# Fitting a nanobody to the ICEBs1 excisionase

The nanobody in this design run covered a largely helical surface of the ICEBs1 excisionase from Oceanobacillus oncorhynchi. Two stretches of the target chain, one near each end, came together there to present a mix of hydrophobic and charged side chains.

Target sequence: MTNSKEFLDRDDVMQILDCSRNKAYTIIRDLNKEMEDEGYYVVQGKVNRKKFEDKFVYHGSKAKLETV

Starting nanobody: QVQLQESGGGLVQPGGSLRLSCSASGSISSIYLMGWYRQALGKQRELVANIFIPGITFYIDSVKGRFTISRDNAKNMVYLQMNSLKPEDTAVYFCNASQLVDADSIDIEDYWGQGTQVTVSS

The predicted pose of the binder on its target:
Amino acid sequence: MTNSKEFLDRDDVMQILDCSRNKAYTIIRDLNKEMEDEGYYVVQGKVNRKKFEDKFVYHGSKAKLETV
Amino acid sequence: QVQLQESGGGLVQPGGSLRLSCSASGSISSIYLMGWYRQALGKQRELVANIFIPGITFYIDSVKGRFTISRDNAKNMVYLQMNSLKPEDTAVYFCNASQLVDADSIDIEDYWGQGTQVTVSS
Repeated sequence: MTNSKEFLDRDDVMQILDCSRNKAYTIIRDLNKEMEDEGYYVVQGKVNRKKFEDKFVYHGSKAKLETV
Repeated sequence: QVQLQESGGGLVQPGGSLRLSCSASGSISSIYLMGWYRQALGKQRELVANIFIPGITFYIDSVKGRFTISRDNAKNMVYLQMNSLKPEDTAVYFCNASQLVDADSIDIEDYWGQGTQVTVSS
């Protein structure tokens, strides 16, 4: 079972990405919509840290697949 | 358009040190993250370390305490200091930059360098 680690609030997102307040709210809203569409729990006004990291930190770890 | 150029790879003995450098040029204004990935022969590319504009860093567990990522925002440079190198650190190391594409989406564009070989002899 994976433990829930932490949630990031607007100020956390602003600091990490060096972005505006409005951009941080847009990011939280859009990632939480994705989480809800996938059936996951969300906390109002915050974003799941793993979801944020998968989007903004670990996205480049996806392998380019050669199928042929 | 972002161009990345790595330097600083080489051959070292176990326990040795290397410092990788990466310069970014071009349309760099919305780069929010720079970092290093590595790919060993026959393996998939893996993250090593990332650094955000404010200096917040992420490391994979296997390099924590041995590798240090830093950036010089004025020069658009990112560095990876690699200490206490082990044979399992042998790989091609790629510089990466991640850019926010536009103001009304959360889409990201990635740019990659050509890679620099790091070899730690056994």

All structures and binding verdicts here came from computation, with no experiments behind them. Each trial modified the best design so far, called the reference, and was compared with it. Residues are numbered sequentially along each chain, without an antibody numbering scheme.

## The CDR3 loop and the CDR2 patch

The first trial, D107N, removed the charge from the binder's Asp107, a CDR3 residue that only grazed target Lys55. Predicted affinity stayed about level, and the starting design remained the reference. Asn107 found no lasting contact, suggesting that the acid had gained little from the nearby lysine.

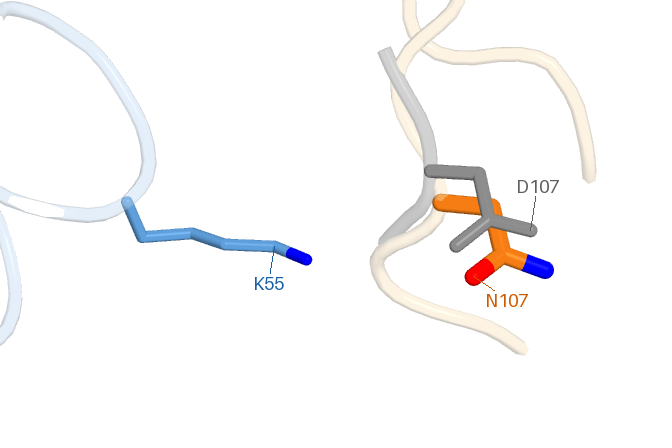
D107N beside target Lys55, with the old side chain in gray, the new one in orange and target residues in blue. Each close-up shows one of several predicted models, with close polar atoms joined by dashes; the text counts only contacts that most of the models share.

F52K placed a lysine in CDR2, where the binder's Phe52 had rested on target Ile16, Leu17 and Val57. This variant was less likely to bind, by the model. No reliable pose emerged, plausibly because those three hydrocarbon side chains offered nothing to compensate a buried charge.

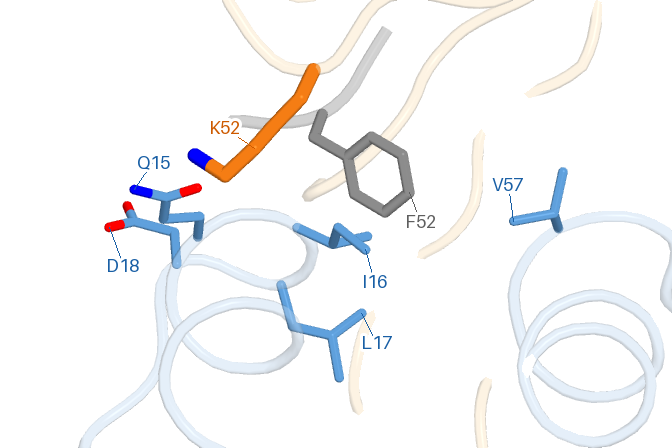
F52K with target Gln15, Ile16, Leu17, Asp18 and Val57.

Back in CDR3, D104N neutralized Asp104, which brushed target Lys23. The score hardly moved, and the reference stood. Asn104 only skimmed target Lys23 and Thr26, as might be expected of a position at the fringe of the interface.

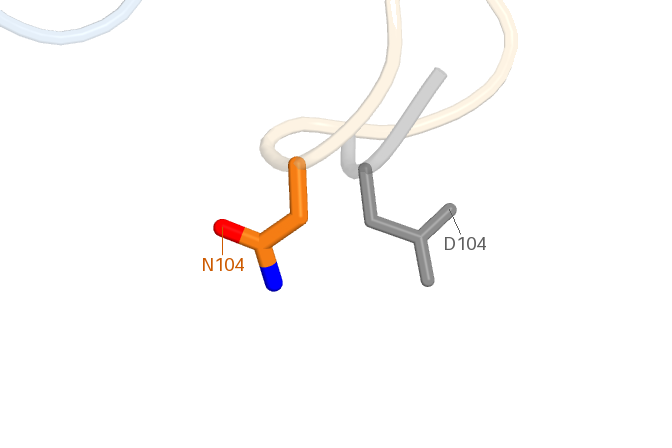
D104N, with no target residue near enough to be drawn.

The next trial combined two CDR3 substitutions, L100W and A103E. Leu100 had made only glancing contact with target Phe56, and Ala103 with target Lys23. Predicted affinity increased, and the pair entered the reference. Trp100 lay against target Leu17, Lys23 and Phe56, while Glu103 formed a backbone hydrogen bond to Lys23. The broad indole ring may have filled space that leucine left open, but the gain could not be assigned to either substitution alone.

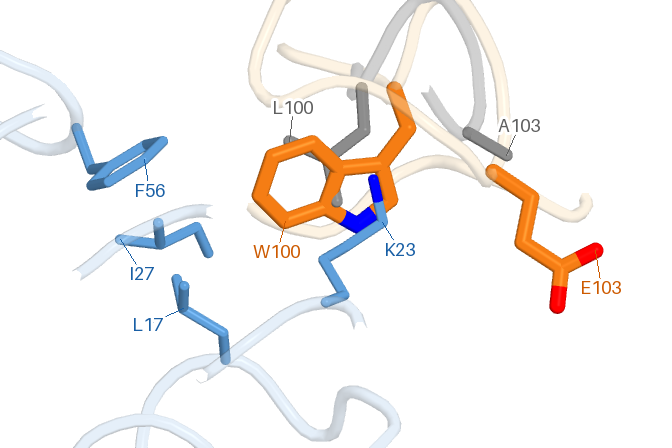
L100W and A103E with target Leu17, Lys23, Ile27 and Phe56.

## Around target Ile16, Leu17 and Val57

F52Y added a hydroxyl to the binder's Phe52, still seated on these three residues. The result was far inferior by the score. The model could not place this variant with confidence, perhaps because the hydroxyl lengthened the side chain and brought a polar group into a tight, greasy spot.

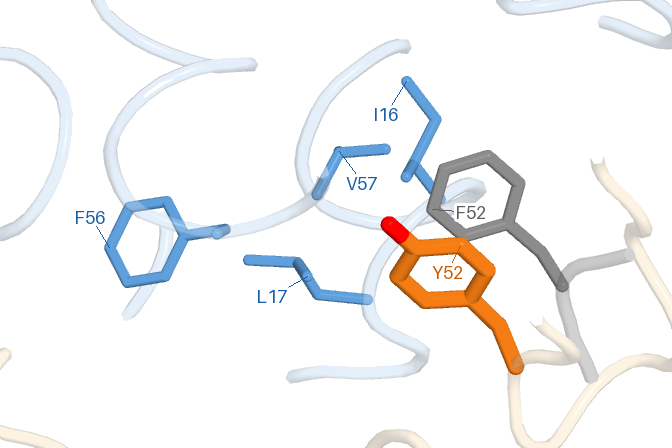
F52Y with target Ile16, Leu17, Phe56 and Val57.

F52L exchanged the same ring, with the same three partners, for a smaller branched side chain. It was expected to enhance affinity and was carried forward. Leu52 itself packed only against target Ile16, but other binder residues gained contacts: Leu33 reached target Val57, Trp100 reached Ile27, and Glu103 hydrogen-bonded to Ser20. Although CDR3 also gave up some packing, less bulk here may have let the surrounding loops settle better.

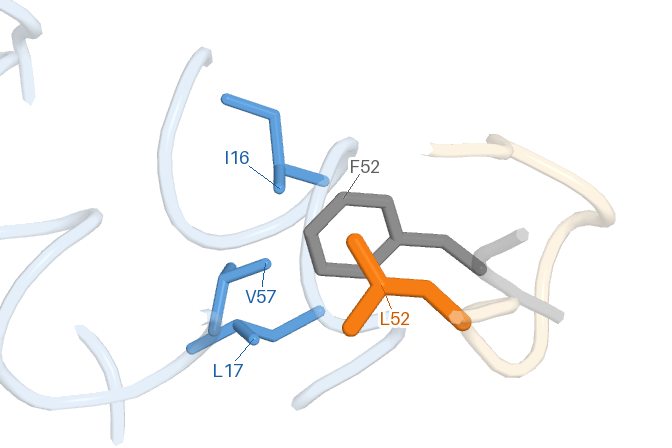
F52L with target Ile16, Leu17 and Val57.

L52M then swapped that leucine, resting on target Ile16, for a longer, flexible methionine. Predicted affinity decreased, so leucine stayed. Met52 touched target Ile16, Leu17 and Val57, much as phenylalanine had, while the bond from binder Glu103 to target Ser20 disappeared. Touching more of the patch from this position apparently did not make for a better overall fit.

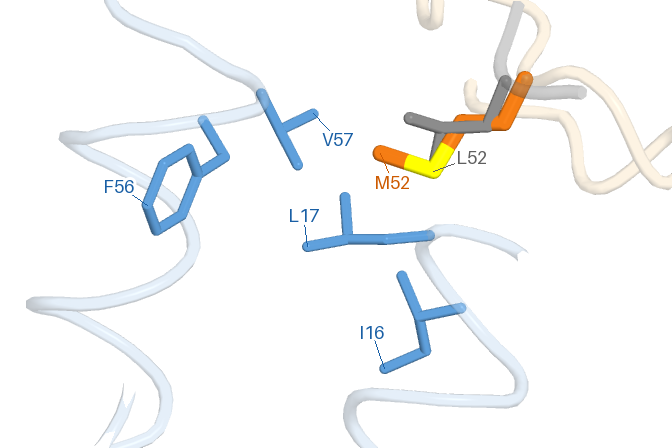
L52M with target Ile16, Leu17, Phe56 and Val57.

## CDR3 along the Lys23 helix

I106T shortened the binder's Ile106, which spanned target Thr26, Ile27, Asp30, Lys55 and Phe56, and made it more polar. The variant was about as likely to bind, by the model, and was not adopted. Thr106 retained only the Thr26 and Ile27 contacts, so the others seemed dispensable.

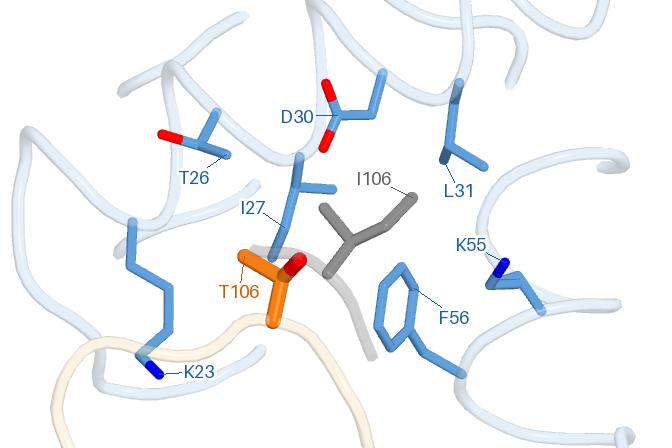
I106T with target Thr26, Ile27, Asp30, Lys55 and Phe56 among its neighbors.

W100E put an acid in place of the binder's Trp100, which by then contacted target Leu17, Lys23, Ile27 and Phe56. Predicted affinity fell sharply. No dependable pose remained to inspect. Glutamate could in principle have paired with the lysine, but it probably made a poor substitute for a large ring among mostly nonpolar neighbors.

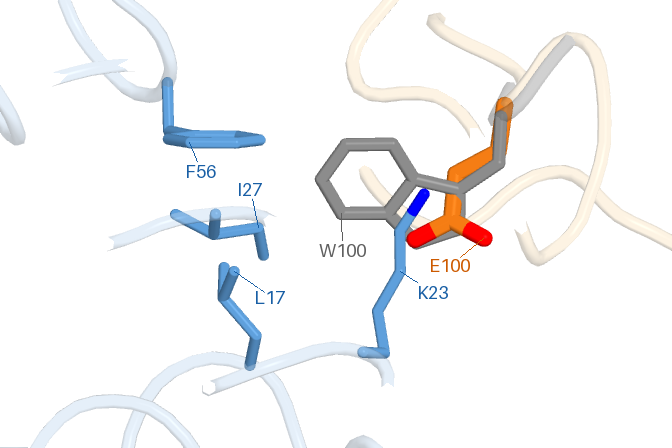
W100E with target Leu17, Lys23, Ile27 and Phe56.

## Between target Ile16 and His59

L52I and P54D were tested together in CDR2. Leu52 had leaned on target Ile16, and Pro54 on Ile16 and Asp18. The combination was much less likely to bind, by the model, and was dropped. Ile52 contacted target Ile16 and Val57, Asp54 kept only Ile16, and the binder's Ile56 lost its hold on Ile16. Repulsion between Asp54 and target Asp18 was one possible cause and isoleucine's different branching another; the trial could not separate them.

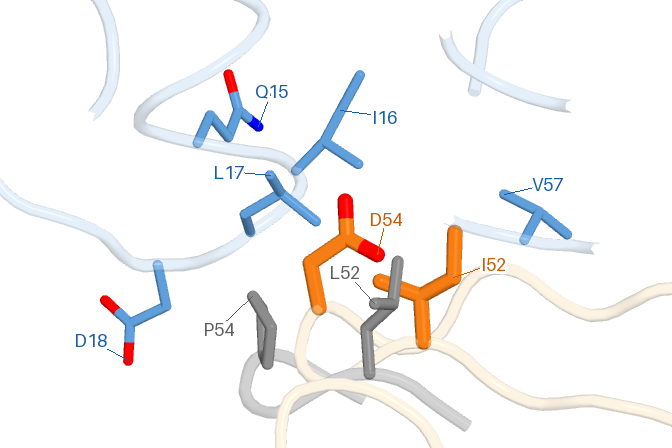
L52I and P54D with target Gln15, Ile16, Leu17, Asp18 and Val57.

In CDR1, Y32V replaced a tyrosine that packed against target Leu17 and Phe56 and hydrogen-bonded to the Phe56 backbone. This substitution was expected to reduce affinity greatly. Val32 scarcely reached Leu17, and the binder's Leu33 came off target Val57. Short and lacking a hydroxyl, valine could evidently do neither of the tyrosine's jobs.

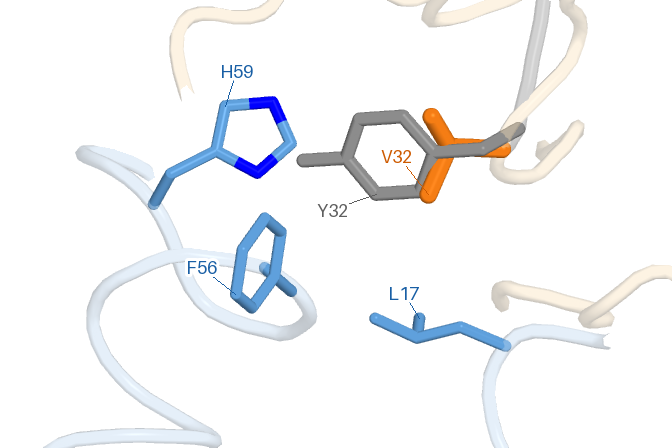
Y32V with target Leu17, Phe56 and His59.

S98T added a methyl group to Ser98, a CDR3 residue hydrogen-bonded to target His59. The score was essentially unchanged, and serine was retained. Thr98 preserved the bond and also packed against the histidine. The shared hydroxyl seemed to be the useful feature, with the methyl merely tolerated.

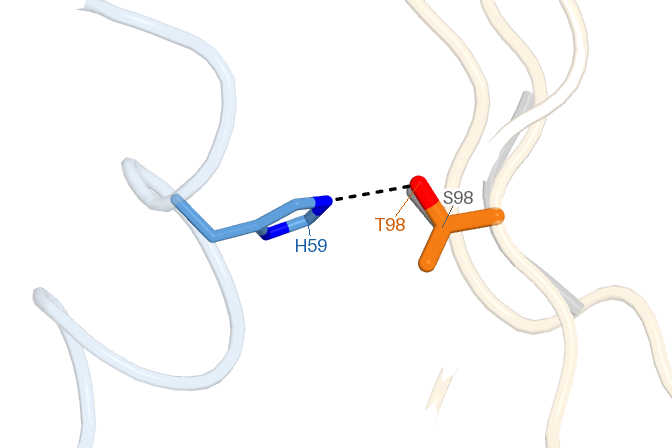
S98T beside target His59.

P54T introduced threonine for the CDR2 proline that sat against target Ile16 and Asp18. This design was superior by the score and became the reference. Thr54 kept both contacts and added a hydrogen bond to the backbone of Ile16. Proline has no hydrogen-bond donor, so supplying one without adding a charge was the likely benefit.

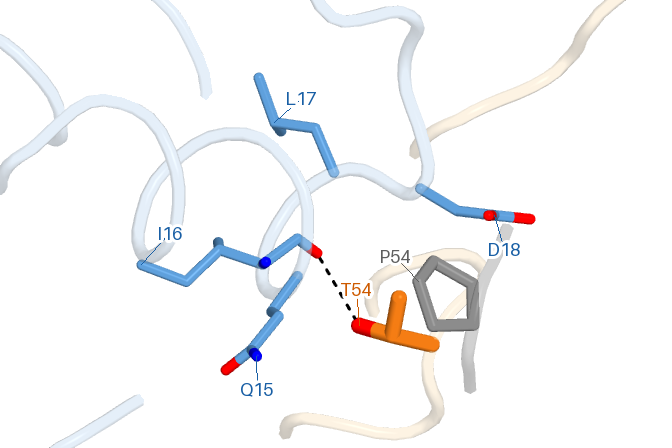
P54T with target Gln15, Ile16, Leu17 and Asp18.

## The surface flanking target Phe56 and Val57

F58Y gave a hydroxyl to the binder's Phe58, a CDR2 residue touching target Met1 and Val57. Predicted affinity held roughly steady, and the reference did not change. The new tyrosine stayed on Val57 but left Met1. This site presumably had room for a hydroxyl without any particular use for one.

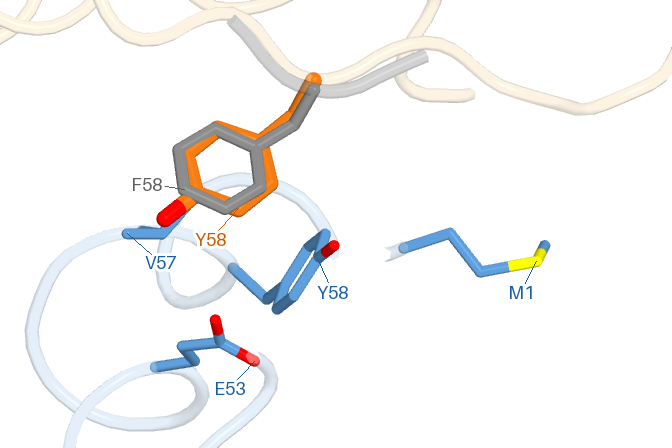
F58Y in the binder, with the target's Met1, Glu53, Val57 and Tyr58.

F58L and I106L came as a pair. The binder's Phe58 had contacted target Met1 and Val57, while Ile106 lay on Thr26, Ile27, Asp30 and Phe56. Predicted affinity dropped steeply. The nanobody shifted its pose, with Leu58 now against target Tyr58 and Leu65, and Leu106 against Ile27, Asp30 and Leu31. The binder's framework also slipped, Tyr37 leaving target Gly60 and Leu47 leaving target Tyr58. Losing the ring may have unseated it, though neither substitution was tested alone.

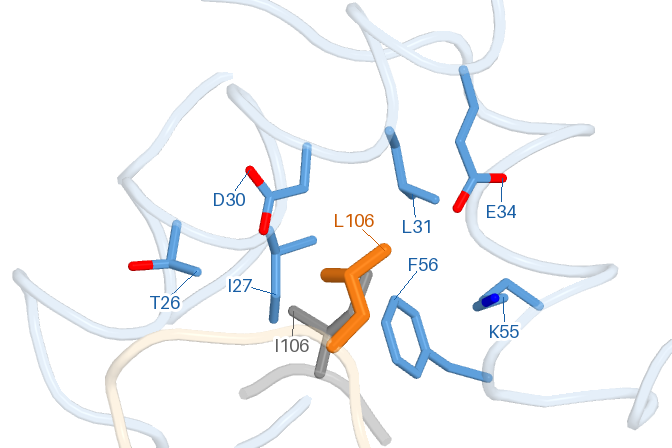
I106L, one of this trial's two substitutions, with target Thr26, Ile27, Asp30, Leu31 and Phe56 among the residues drawn.

I108A trimmed a CDR3 isoleucine that packed against target Phe56 and His59. By the score, the variant was markedly inferior. Ala108 made no stable contact with the target. A single methyl group was probably too short to cover the two rings, and small gains elsewhere did not compensate.

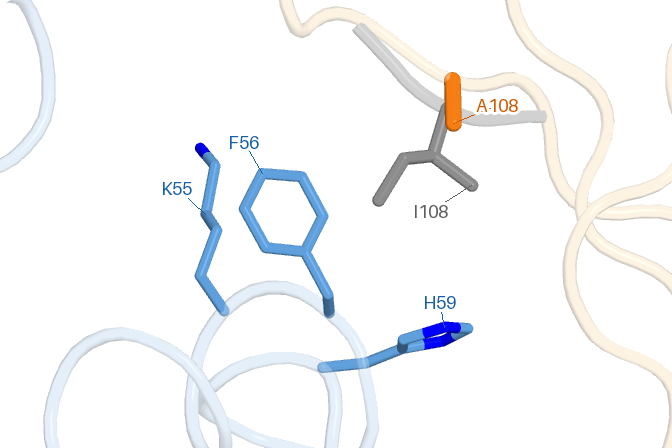
I108A with target Lys55, Phe56 and His59.

I106Y placed a large aromatic side chain where the binder's Ile106 met target Thr26, Ile27, Asp30 and Phe56. No appreciable change in affinity was predicted, so isoleucine stayed. Tyr106 held all those contacts, added Lys55 and hydrogen-bonded to Asp30. The richer contacts did not explain the flat result, but alongside I106T they suggested a permissive position.

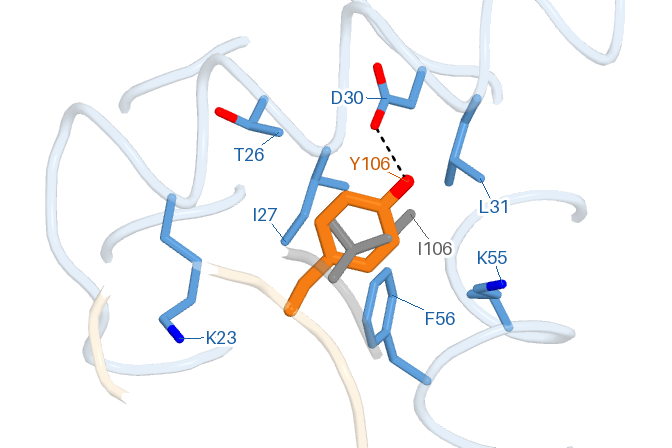
I106Y with target Thr26, Ile27, Asp30, Lys55 and Phe56 among its neighbors.

L52F returned the original phenylalanine to CDR2, where Leu52 now only brushed target Ile16 and Leu17. The reversion was far less likely to bind, by the model. The ring again packed against target Ile16, Leu17 and Val57, but the binder's Tyr32 lost its hydrogen bond to target Phe56, Leu33 left Val57, and Ile106 left Phe56. As F52L had hinted, the ring seemed to make its contacts at the expense of other binder residues.

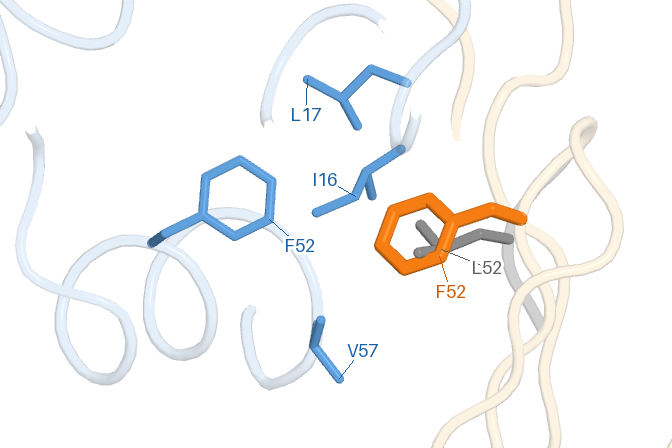
L52F in the binder, with the target's Ile16, Leu17, Phe52 and Val57.

## What this surface asks of a binder

The best design carried F52L, P54T, L100W and A103E. It was far superior to the start by the score, and its interface was modelled with confidence.

Final nanobody: QVQLQESGGGLVQPGGSLRLSCSASGSISSIYLMGWYRQALGKQRELVANILITGITFYIDSVKGRFTISRDNAKNMVYLQMNSLKPEDTAVYFCNASQWVDEDSIDIEDYWGQGTQVTVSS

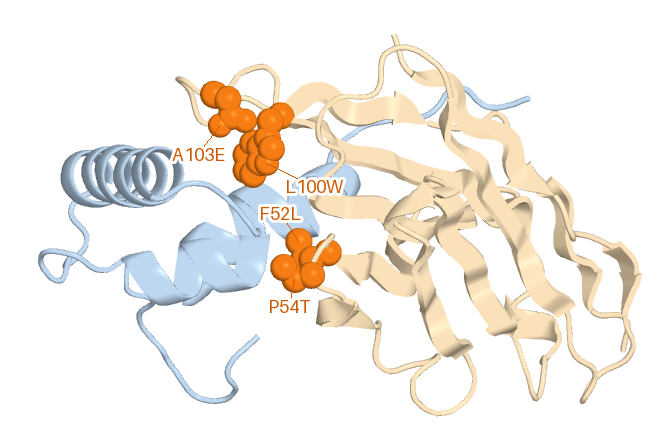
The final complex, with the target in pale blue, the binder in pale orange and the side chains that differ from the start as orange spheres.

The predictions favored thorough coverage of target Leu17 and Phe56. On the binder, that meant a tyrosine at 32 that could both pack and bond to the backbone, a large ring such as tryptophan at 100, and a substantial hydrophobic side chain at 108. Shrinking 32 or 108, or putting an acid at 100, carried a heavy predicted cost.

Near target Ile16, the model preferred leucine at binder position 52 over phenylalanine or methionine, and disfavored lysine and tyrosine. At 54 it favored threonine, a small neutral hydrogen-bond donor. An acid there, next to target Asp18, remained suspect, as did losing the ring at binder position 58, though each was tried only with a second substitution.

Elsewhere the predictions left more freedom: serine or threonine at binder position 98, aspartate or asparagine at 104 and 107, and isoleucine, threonine or tyrosine at 106. Overall, they favored side chains that covered the hydrophobic center while leaving room for their neighbors to reach it too.